# Point mutations in a minibinder against a bacterial acyl-CoA dehydrogenase/oxidase domain protein

The target is a bacterial acyl-CoA dehydrogenase/oxidase C-terminal domain-containing protein.

Target sequence: MANFQNERLALAVMAHSVAALALEGSLRYAKSREAFGRTLAGFQVTRHKLADMATLVEVAREFNYRVAARMEAGKEAVKEVSMAKNFACQACDRVVYDAVQLHGGYGYAKEYLVERLYRDSRVLSIGGGTTEIMKEIIGKVAQF

Starting binder sequence: MSKLIRLLKELPDKFTDFLKALMEGYDEGVDPEDWRKKVEEAFEKFEVALNKVLNGEDEEEEKQ

Modelled complex:
């Protein structure tokens, strides 16, 4: 049973790390992309979107590690681990979606593809993955 | 820092290293064999980190 809780929490941590990667790329893009003589970050609507994305990443990260601390303290954490996994995955989906929108649809395709591979590779997260499964994923990415 | 928390904090770095390696395949001038080797290397490191979390074992020594 502990292995299932460790697995679920690992999924939550991986989800917040994907969200953080998407936010990092969005920040770089918004600071360099110009429209109407300003970077995108110069517009209030963009700054508010980035702030919302950053909030989701931070809350997911902090909650994931709080749940880990609860498990380390020997406390029952089945509910908390499930909450962490669900929230981090939902936050990741929202952050990645917002990143794609900021890049003008599929202009942020690399991050969108990576998030999709993460979700489609649920076997990798649950079973630790195998080299063969990973080679199949590499092959799919190379076709893009 | 406790064992589980330490293992869980190492995991995102290895995972993001793997994802960044995958994304490099879309860069211009990338040699396909060099790219595949880099991705496989990053995945192996991620897999080790993930297995430590799943098994609750720290089978790989870390530099102090």
């Amino acid at each position: 049973m502990a292995n299932f809780q460790n697995e679920r929490l690992a999924l939550a941590v991986m989800a917040h790390s994907v969200a953080a990667l998407a936010l990092e790329g969005s920040l770089r893009y918004a600071k360099s992309r110009e429209a109407f003589g300003r970077t995108l970050a110069g517009f209030q609507v963009t700054r508010h979107k980035l702030a919302d994305m950053a909030t989701l990443v931070e809350v997911a990260r902090e909650f994931n590690y709080r749940v880990a601390a609860r498990m380390e303290a020997g406390k029952e954490a089945v509910k908390e681990v499930s909450m962490a996994k669900n929230f981090a995955c939902q936050a990741c989906d929202r952050v990645v979606y917002d990143a794609v929108q900021l890049h003008g649809g599929y202009g942020y395709a690399k991050e969108y593809l990576v998030e999709r591979l993460y979700r489609d590779s649920r076997v990798l997260s649950i079973g630790g993955g195998t080299t063969e499964i990973m080679k199949e994923i590499i092959g799919k990415v190379a076709q893009f | 820092m406790s064992k589980l928390i330490r293992l869980l904090k190492e995991l995102p770095d290895k995972f993001t290293d793997f994802l960044k390696a995958l994304m490099e395949g879309y860069d211009e001038g990338v040699d396909p064999e060099d790219w595949r080797k880099k991705v496989e290397e990053a995945f192996e490191k991620f897999e080790v980190a993930l297995n430590k979390v799943l098994n609750g074992e720290d089978e790989e020594e870390e530099k102090q």

All structures and changes in binding described here are computed predictions, and none has been measured.

## 1. L4->Q

The mutation L4->Q, near the start of the binder's first helix, is expected to reduce affinity. Leucine rests against target M71 and E72, with a backbone hydrogen bond to E72, whereas glutamine only grazes target N6 and E72. A polar amide is probably a poor partner for the methionine. The starting design remains the parent.

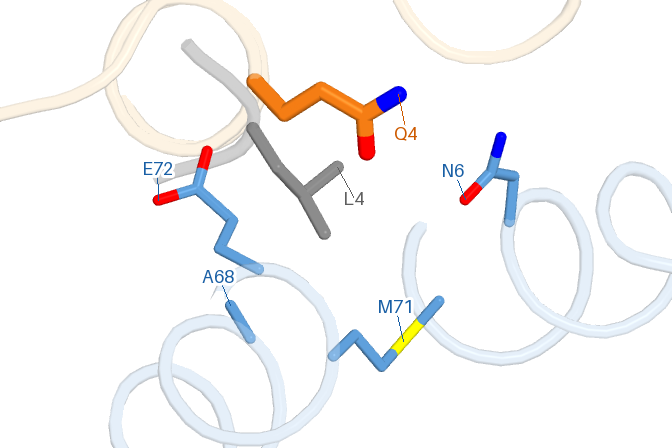
L4->Q near target N6, A68, M71 and E72, with the old side chain in gray, the new one in orange and target residues in blue. In every panel, a dashed line is a polar contact in that particular model; the text goes by what most predictions agree on, which may be fewer bonds.

## 2. L11->Y

With L11->Y in the first helix, the binder is predicted to bind far more weakly. The parent's leucine lies against target A10 and M14, but the mutant cannot be placed reliably on the target. The long, hydroxyl-tipped ring may not fit here, although there are no dependable contacts to confirm this. L11 is retained.

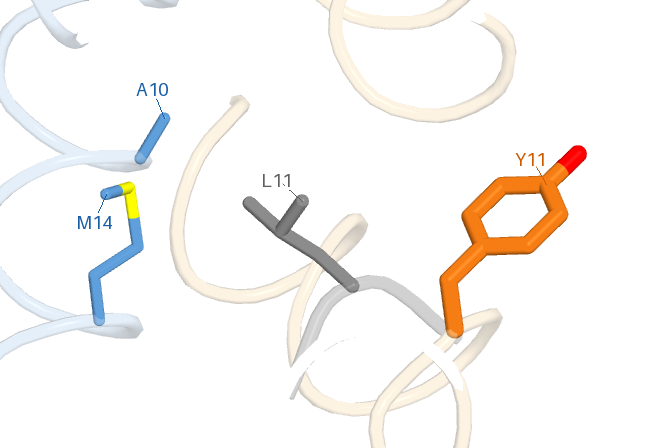
L11->Y, laid onto the parent's pose, beside target A10 and M14.

## 3. L50->F

In the second helix, L50->F is expected to enhance affinity. Leucine scarcely reaches target A10 and M14, while phenylalanine settles against both and extends to target T130. Binder L11 gives up its contact with M14, but the longer side chain appears to more than compensate by filling space over this largely nonpolar patch. The mutant becomes the parent.

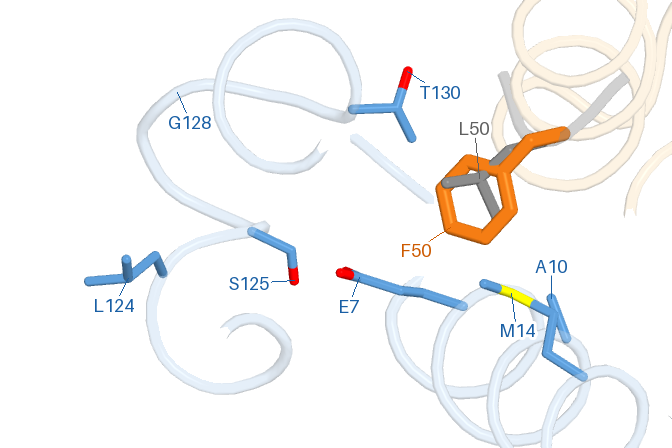
L50->F among target residues including E7, A10, M14 and T130.

## 4. Y26->L

The Y26->L mutant, altered at the end of the first helix, is predicted to bind more weakly than the new parent. Tyrosine spans target K110, L113, V141 and F144. Leucine keeps the others but loses F144, and renewed contact between binder L11 and target M14 does not make up the difference. The site seems to favor the reach of an aromatic ring, and Y26 stays.

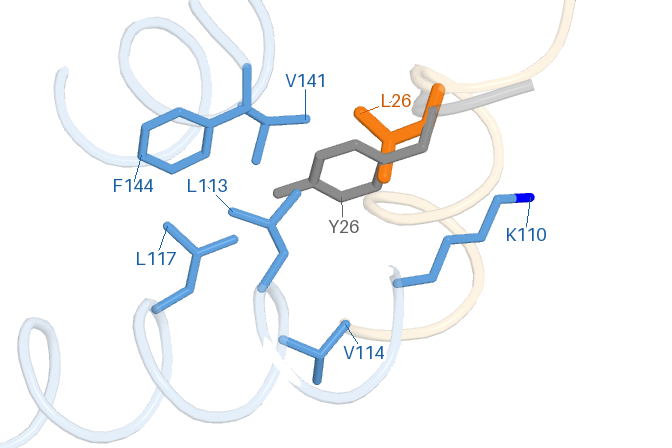
Y26->L with target residues including K110, L113, V141 and F144.

## 5. L8->P

Introducing L8->P into the first helix is expected to reduce affinity sharply. Leucine contacts target L9 and A10, and no reliable bound arrangement emerges for the mutant. Proline removes much of that nonpolar surface and lacks the backbone NH needed for helical hydrogen bonding, so both lost packing and a distorted helix may contribute. The mutation is discarded.

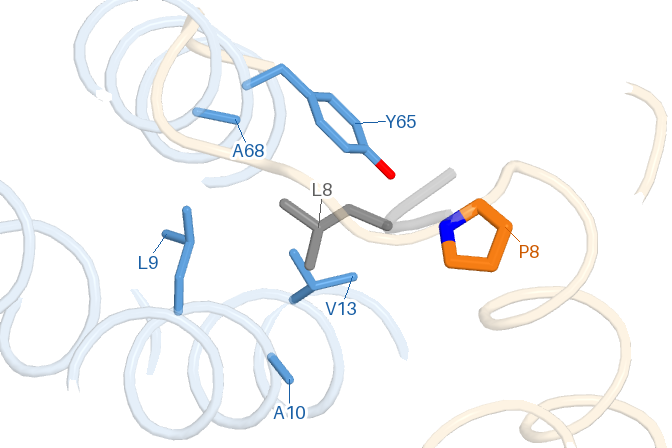
L8->P, superimposed on the parent's pose, near target L9, A10, V13, Y65 and A68.

## 6. F50->M

The second-helix mutation F50->M leaves predicted affinity essentially unchanged. Methionine meets target A10, M14 and T130 just as phenylalanine does, and binder I5 loses contact with target E72 at no evident cost. This suggests that position 50 depends on nonpolar reach more than on aromaticity. The parent keeps F50.

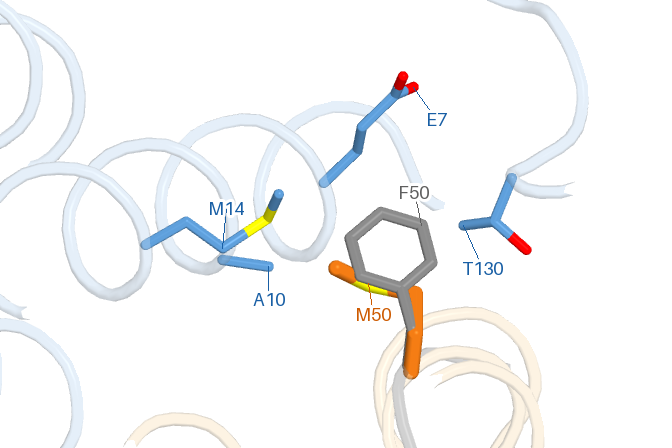
F50->M beside target E7, A10, M14 and T130.

## 7. V53->N

Late in the second helix, V53->N gives a mutant predicted to bind much more weakly. Valine both nestles against target N6 and forms a backbone hydrogen bond with it. Asparagine keeps that bond and adds one to the N6 backbone, but loses the packing.

Elsewhere, binder L8 gains a backbone hydrogen bond to target Y65, binder K3 loses its own to target E72, and binder L22 parts from target I137. Extra hydrogen bonding apparently cannot replace the close fit of valine, which is retained.

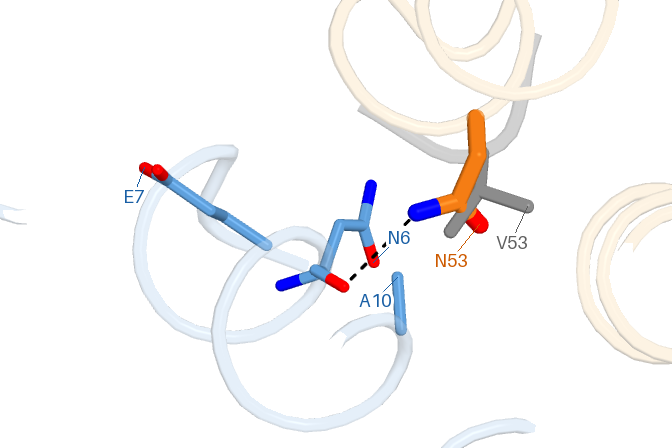
V53->N next to target N6, E7 and A10.

## 8. L4->F

At the start of the first helix, L4->F is expected to reduce affinity. The ring keeps target M71 and reaches target N6, L9 and A68, but gives up leucine's packing and backbone hydrogen bond with E72. Binder K3 also loses its bond to E72.

Contacts shift along the helix: binder L8, L11 and L22 gain target Y65, M14 and L117, respectively, while binder L19 and M23 lose target V114 and E111. The bulkier residue may nudge the whole helix out of its preferred position. The parent is unchanged.

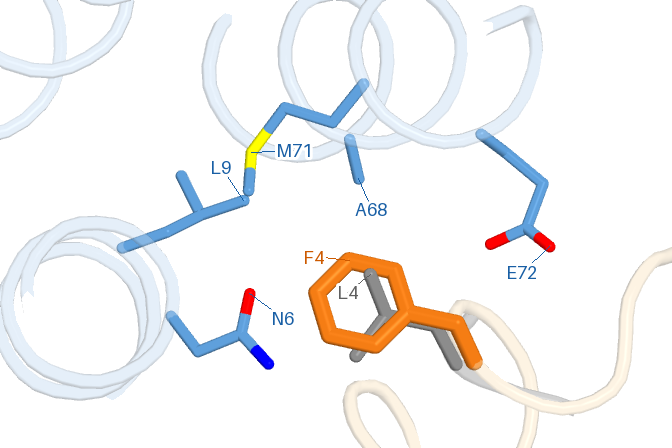
L4->F among target N6, L9, A68, M71 and E72.

## 9. F43->N

The binder is predicted to bind more weakly with F43->N, in the middle of its second helix. Phenylalanine covers target T130, T131 and M134, whereas asparagine only brushes T130 and M134. Binder L22 and Y26 also lose target I137 and F144, and binder E47 loses its hydrogen bond to T131. A broad nonpolar side chain probably helps seat this part of the binder, and F43 is kept.

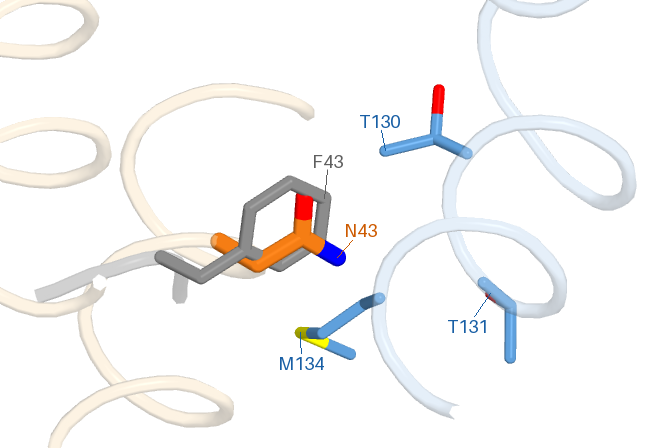
F43->N facing target T130, T131 and M134.

## 10. E47->L

One helical turn further on, E47->L is expected to reduce affinity. Glutamate accepts a hydrogen bond from target T131, while leucine finds no lasting partner on the target. The cost may come from placing a wholly nonpolar side chain near the threonine hydroxyls, and need not reflect that particular bond. E47 stays in the parent.

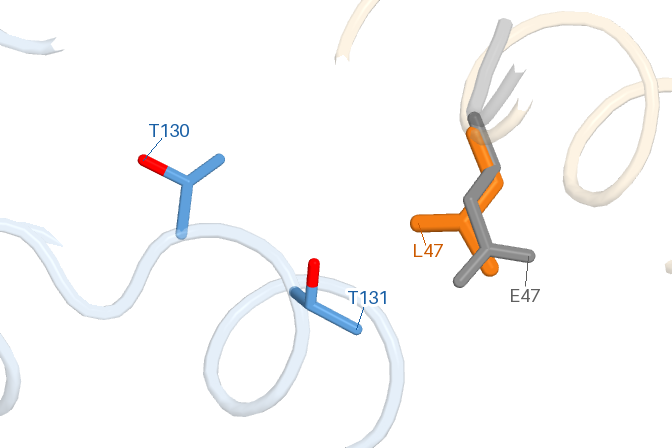
E47->L near target T130 and T131.

## 11. L4->N

The first-helix mutant L4->N is predicted to bind far more weakly. Asparagine contacts target E72 and hydrogen-bonds to it, but lacks leucine's contact with target M71. Binder K3 and E47 lose hydrogen bonds to target E72 and T131, while binder L8 gains a backbone bond to target Y65 and binder L11 regains target M14.

The penalty exceeds that of glutamine, plausibly because asparagine is shorter as well as polar. The mutation is not carried forward.

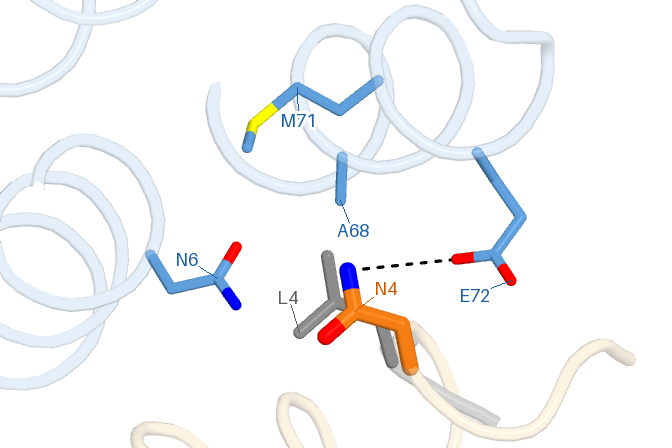
L4->N beside target N6, A68, M71 and E72.

## 12. V53->S

In the second helix, V53->S is expected to reduce affinity greatly. Serine preserves the backbone hydrogen bond to target N6 but not valine's snug contact with it. Binder L54 gains a backbone bond to N6, and binder L11 and L22 pick up target M14 and L117. Binder K3 and I5, however, lose their hold on target E72, and binder L19 leaves target V114.

Serine and asparagine both forfeit the packing against N6, which points to valine's nonpolar branches as the important feature. V53 is kept.

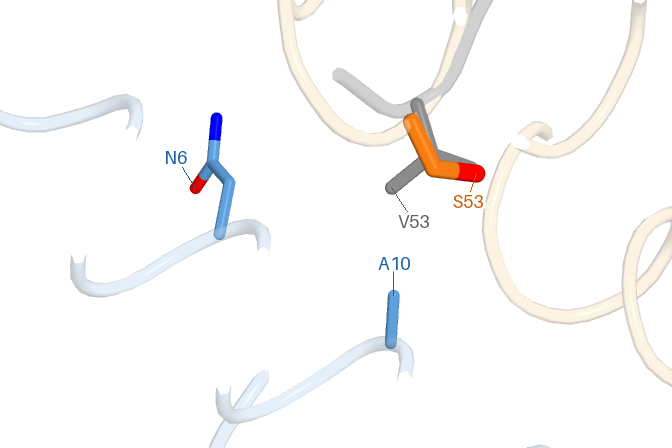
V53->S next to target N6 and A10.

## 13. L4->S

With L4->S in the first helix, the mutant is predicted to bind much more weakly. Serine loses target M71 and makes only glancing contact with E72. The backbone hydrogen bonds from binder positions 3 and 4 to E72 disappear, as does the contact of binder L8 with target A10. The series suggests that position 4 needs a medium-sized hydrophobic residue, with short polar ones faring worst. Leucine remains.

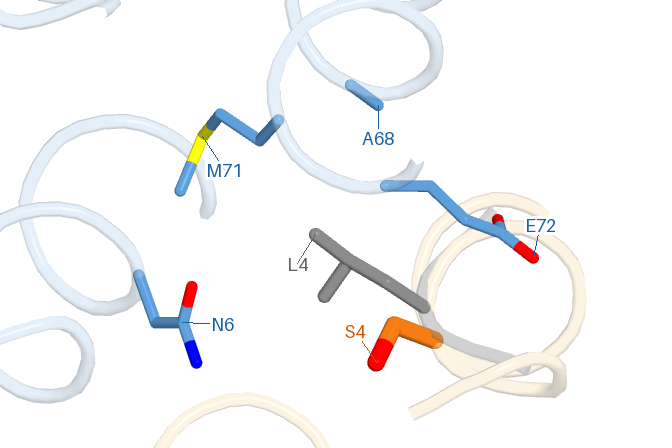
L4->S near target N6, A68, M71 and E72.

## 14. P12->H

The mutation P12->H, within the first helix, is expected to enhance affinity greatly. Proline leans on target V13, whereas histidine lies against target S17 and hydrogen-bonds to it. The imidazole supplies a polar partner for a hydroxyl on an otherwise largely nonpolar surface. Removing proline may also regularize the helix, and this mutant cannot separate the two effects.

Binder V39 gains contact with target M134. Binder L8 loses target A10, and binder K3 and I5 lose their interactions with target E72, so these appear dispensable. The mutant, which also carries F50, becomes the parent.

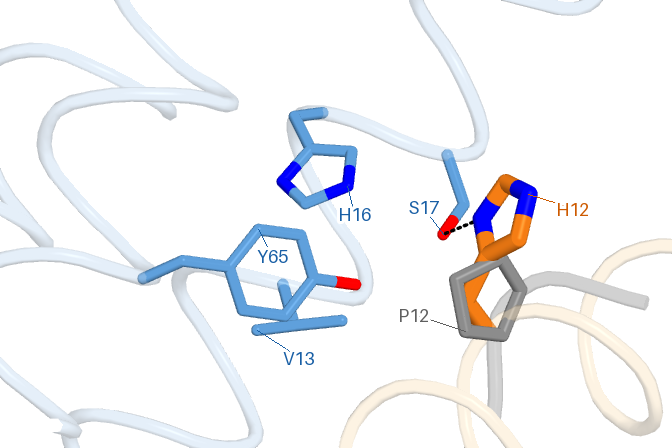
P12->H among target V13, H16, S17 and Y65.

## 15. L54->M

Near the end of the second helix, L54->M is predicted to bind about as tightly as the new parent. Methionine maintains leucine's contact with target E7 and also reaches target N3, while binder V39 slips away from target M134. Additional contact with this polar edge seems to offer little, and the parent keeps L54.

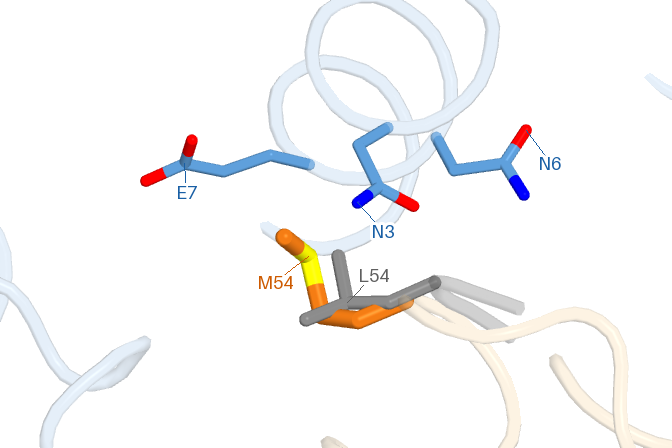
L54->M beside target N3, N6 and E7.

## 16. R36->E

The charge reversal R36->E, early in the second helix, is expected to have little effect on affinity. Arginine only skims target I138, and glutamate is similarly marginal beside target K135, forming no salt bridge. Binder V39 again loses target M134. Position 36 is probably too peripheral for its charge to matter much, and R36 stays.

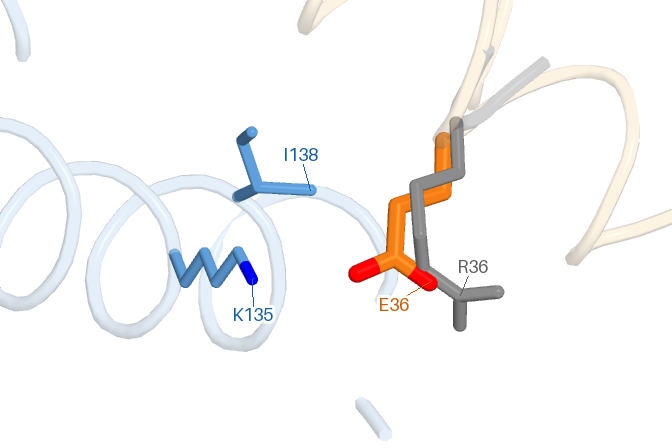
R36->E near target K135 and I138.

## 17. E47->Q

Predicted affinity stays about level with E47->Q in the second helix. In the present parent, glutamate contacts and hydrogen-bonds to target T130, which glutamine hardly reaches. Neither the charge nor this bond therefore seems essential. Given the cost of leucine, albeit in an earlier parent, the position may simply prefer a polar residue. E47 is retained.

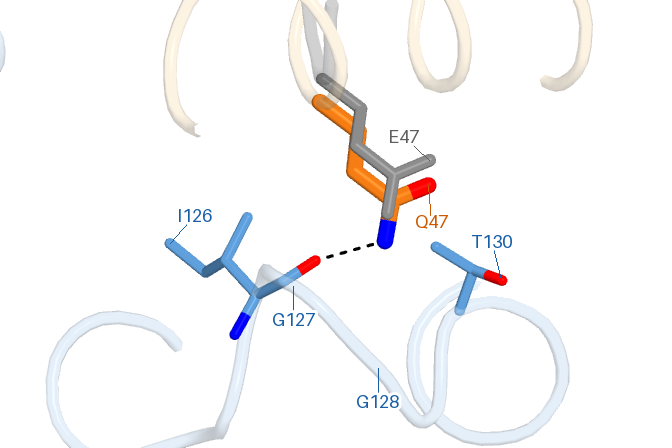
E47->Q alongside target I126, G127, G128 and T130.

## 18. F50->Y

The second-helix mutant F50->Y is predicted to bind about as well as the parent. Both rings lie against target A10, M14 and I126, and tyrosine adds a hydrogen bond to target E7. That bond may only repay the cost of stripping water from the hydroxyl. As with methionine, covering the nonpolar patch appears sufficient, and the mutation is not adopted.

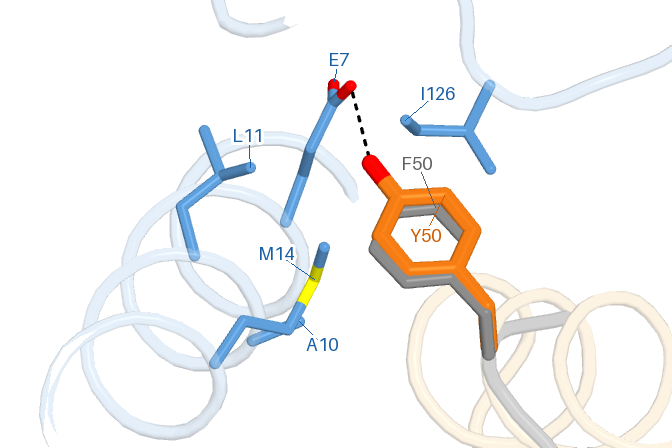
F50->Y among target E7, A10, L11, M14 and I126.

## Final design and interface preferences

The best design combines L50->F and P12->H and is predicted to bind far more tightly than the starting binder, with a confidently modelled interface.

Final binder sequence: MSKLIRLLKELHDKFTDFLKALMEGYDEGVDPEDWRKKVEEAFEKFEVAFNKVLNGEDEEEEKQ

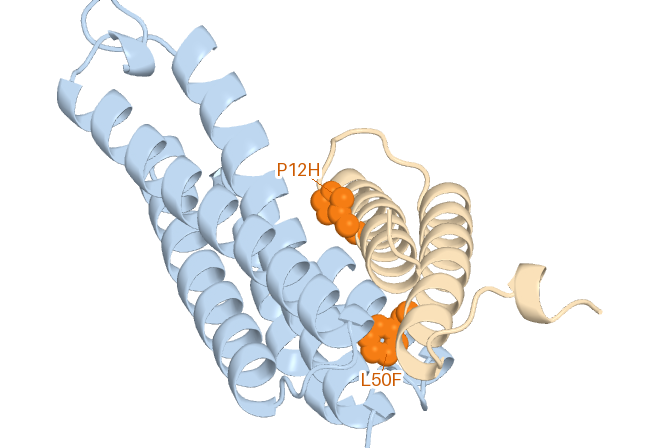
The final complex, with the target in pale blue, the binder in pale orange and the side chains introduced by P12->H and L50->F as orange spheres.

The predictions favor a mostly hydrophobic face spread across both binder helices. On the first, they favor leucine at position 4 against target A68 and M71, leucines at 8 and 11 against target L9, V13 and A10, and tyrosine at 26 against target K110, L113 and V141. At position 12 they strongly prefer histidine, which hydrogen-bonds to target S17, over proline. Binder F15, L19, M23 and W35 extend the nonpolar face, and binder D27 forms a salt bridge with target K110, but these positions are untested.

On the second helix, the predictions favor phenylalanine at 43 over target T130 and M134, a polar glutamate or glutamine at 47, and valine at 53 against target N6. Position 50 needs enough reach to cover target A10 and M14, which phenylalanine, methionine and tyrosine all provide. Positions 36 and 54 tolerate the substitutions tried.

The predictions disfavor polar replacements at binder positions 4, 43 and 53, bulky rings at 4 and 11, leucine at 26, 47 and 50, and proline at 8 or 12. They also caution against trading close nonpolar packing for an extra hydrogen bond.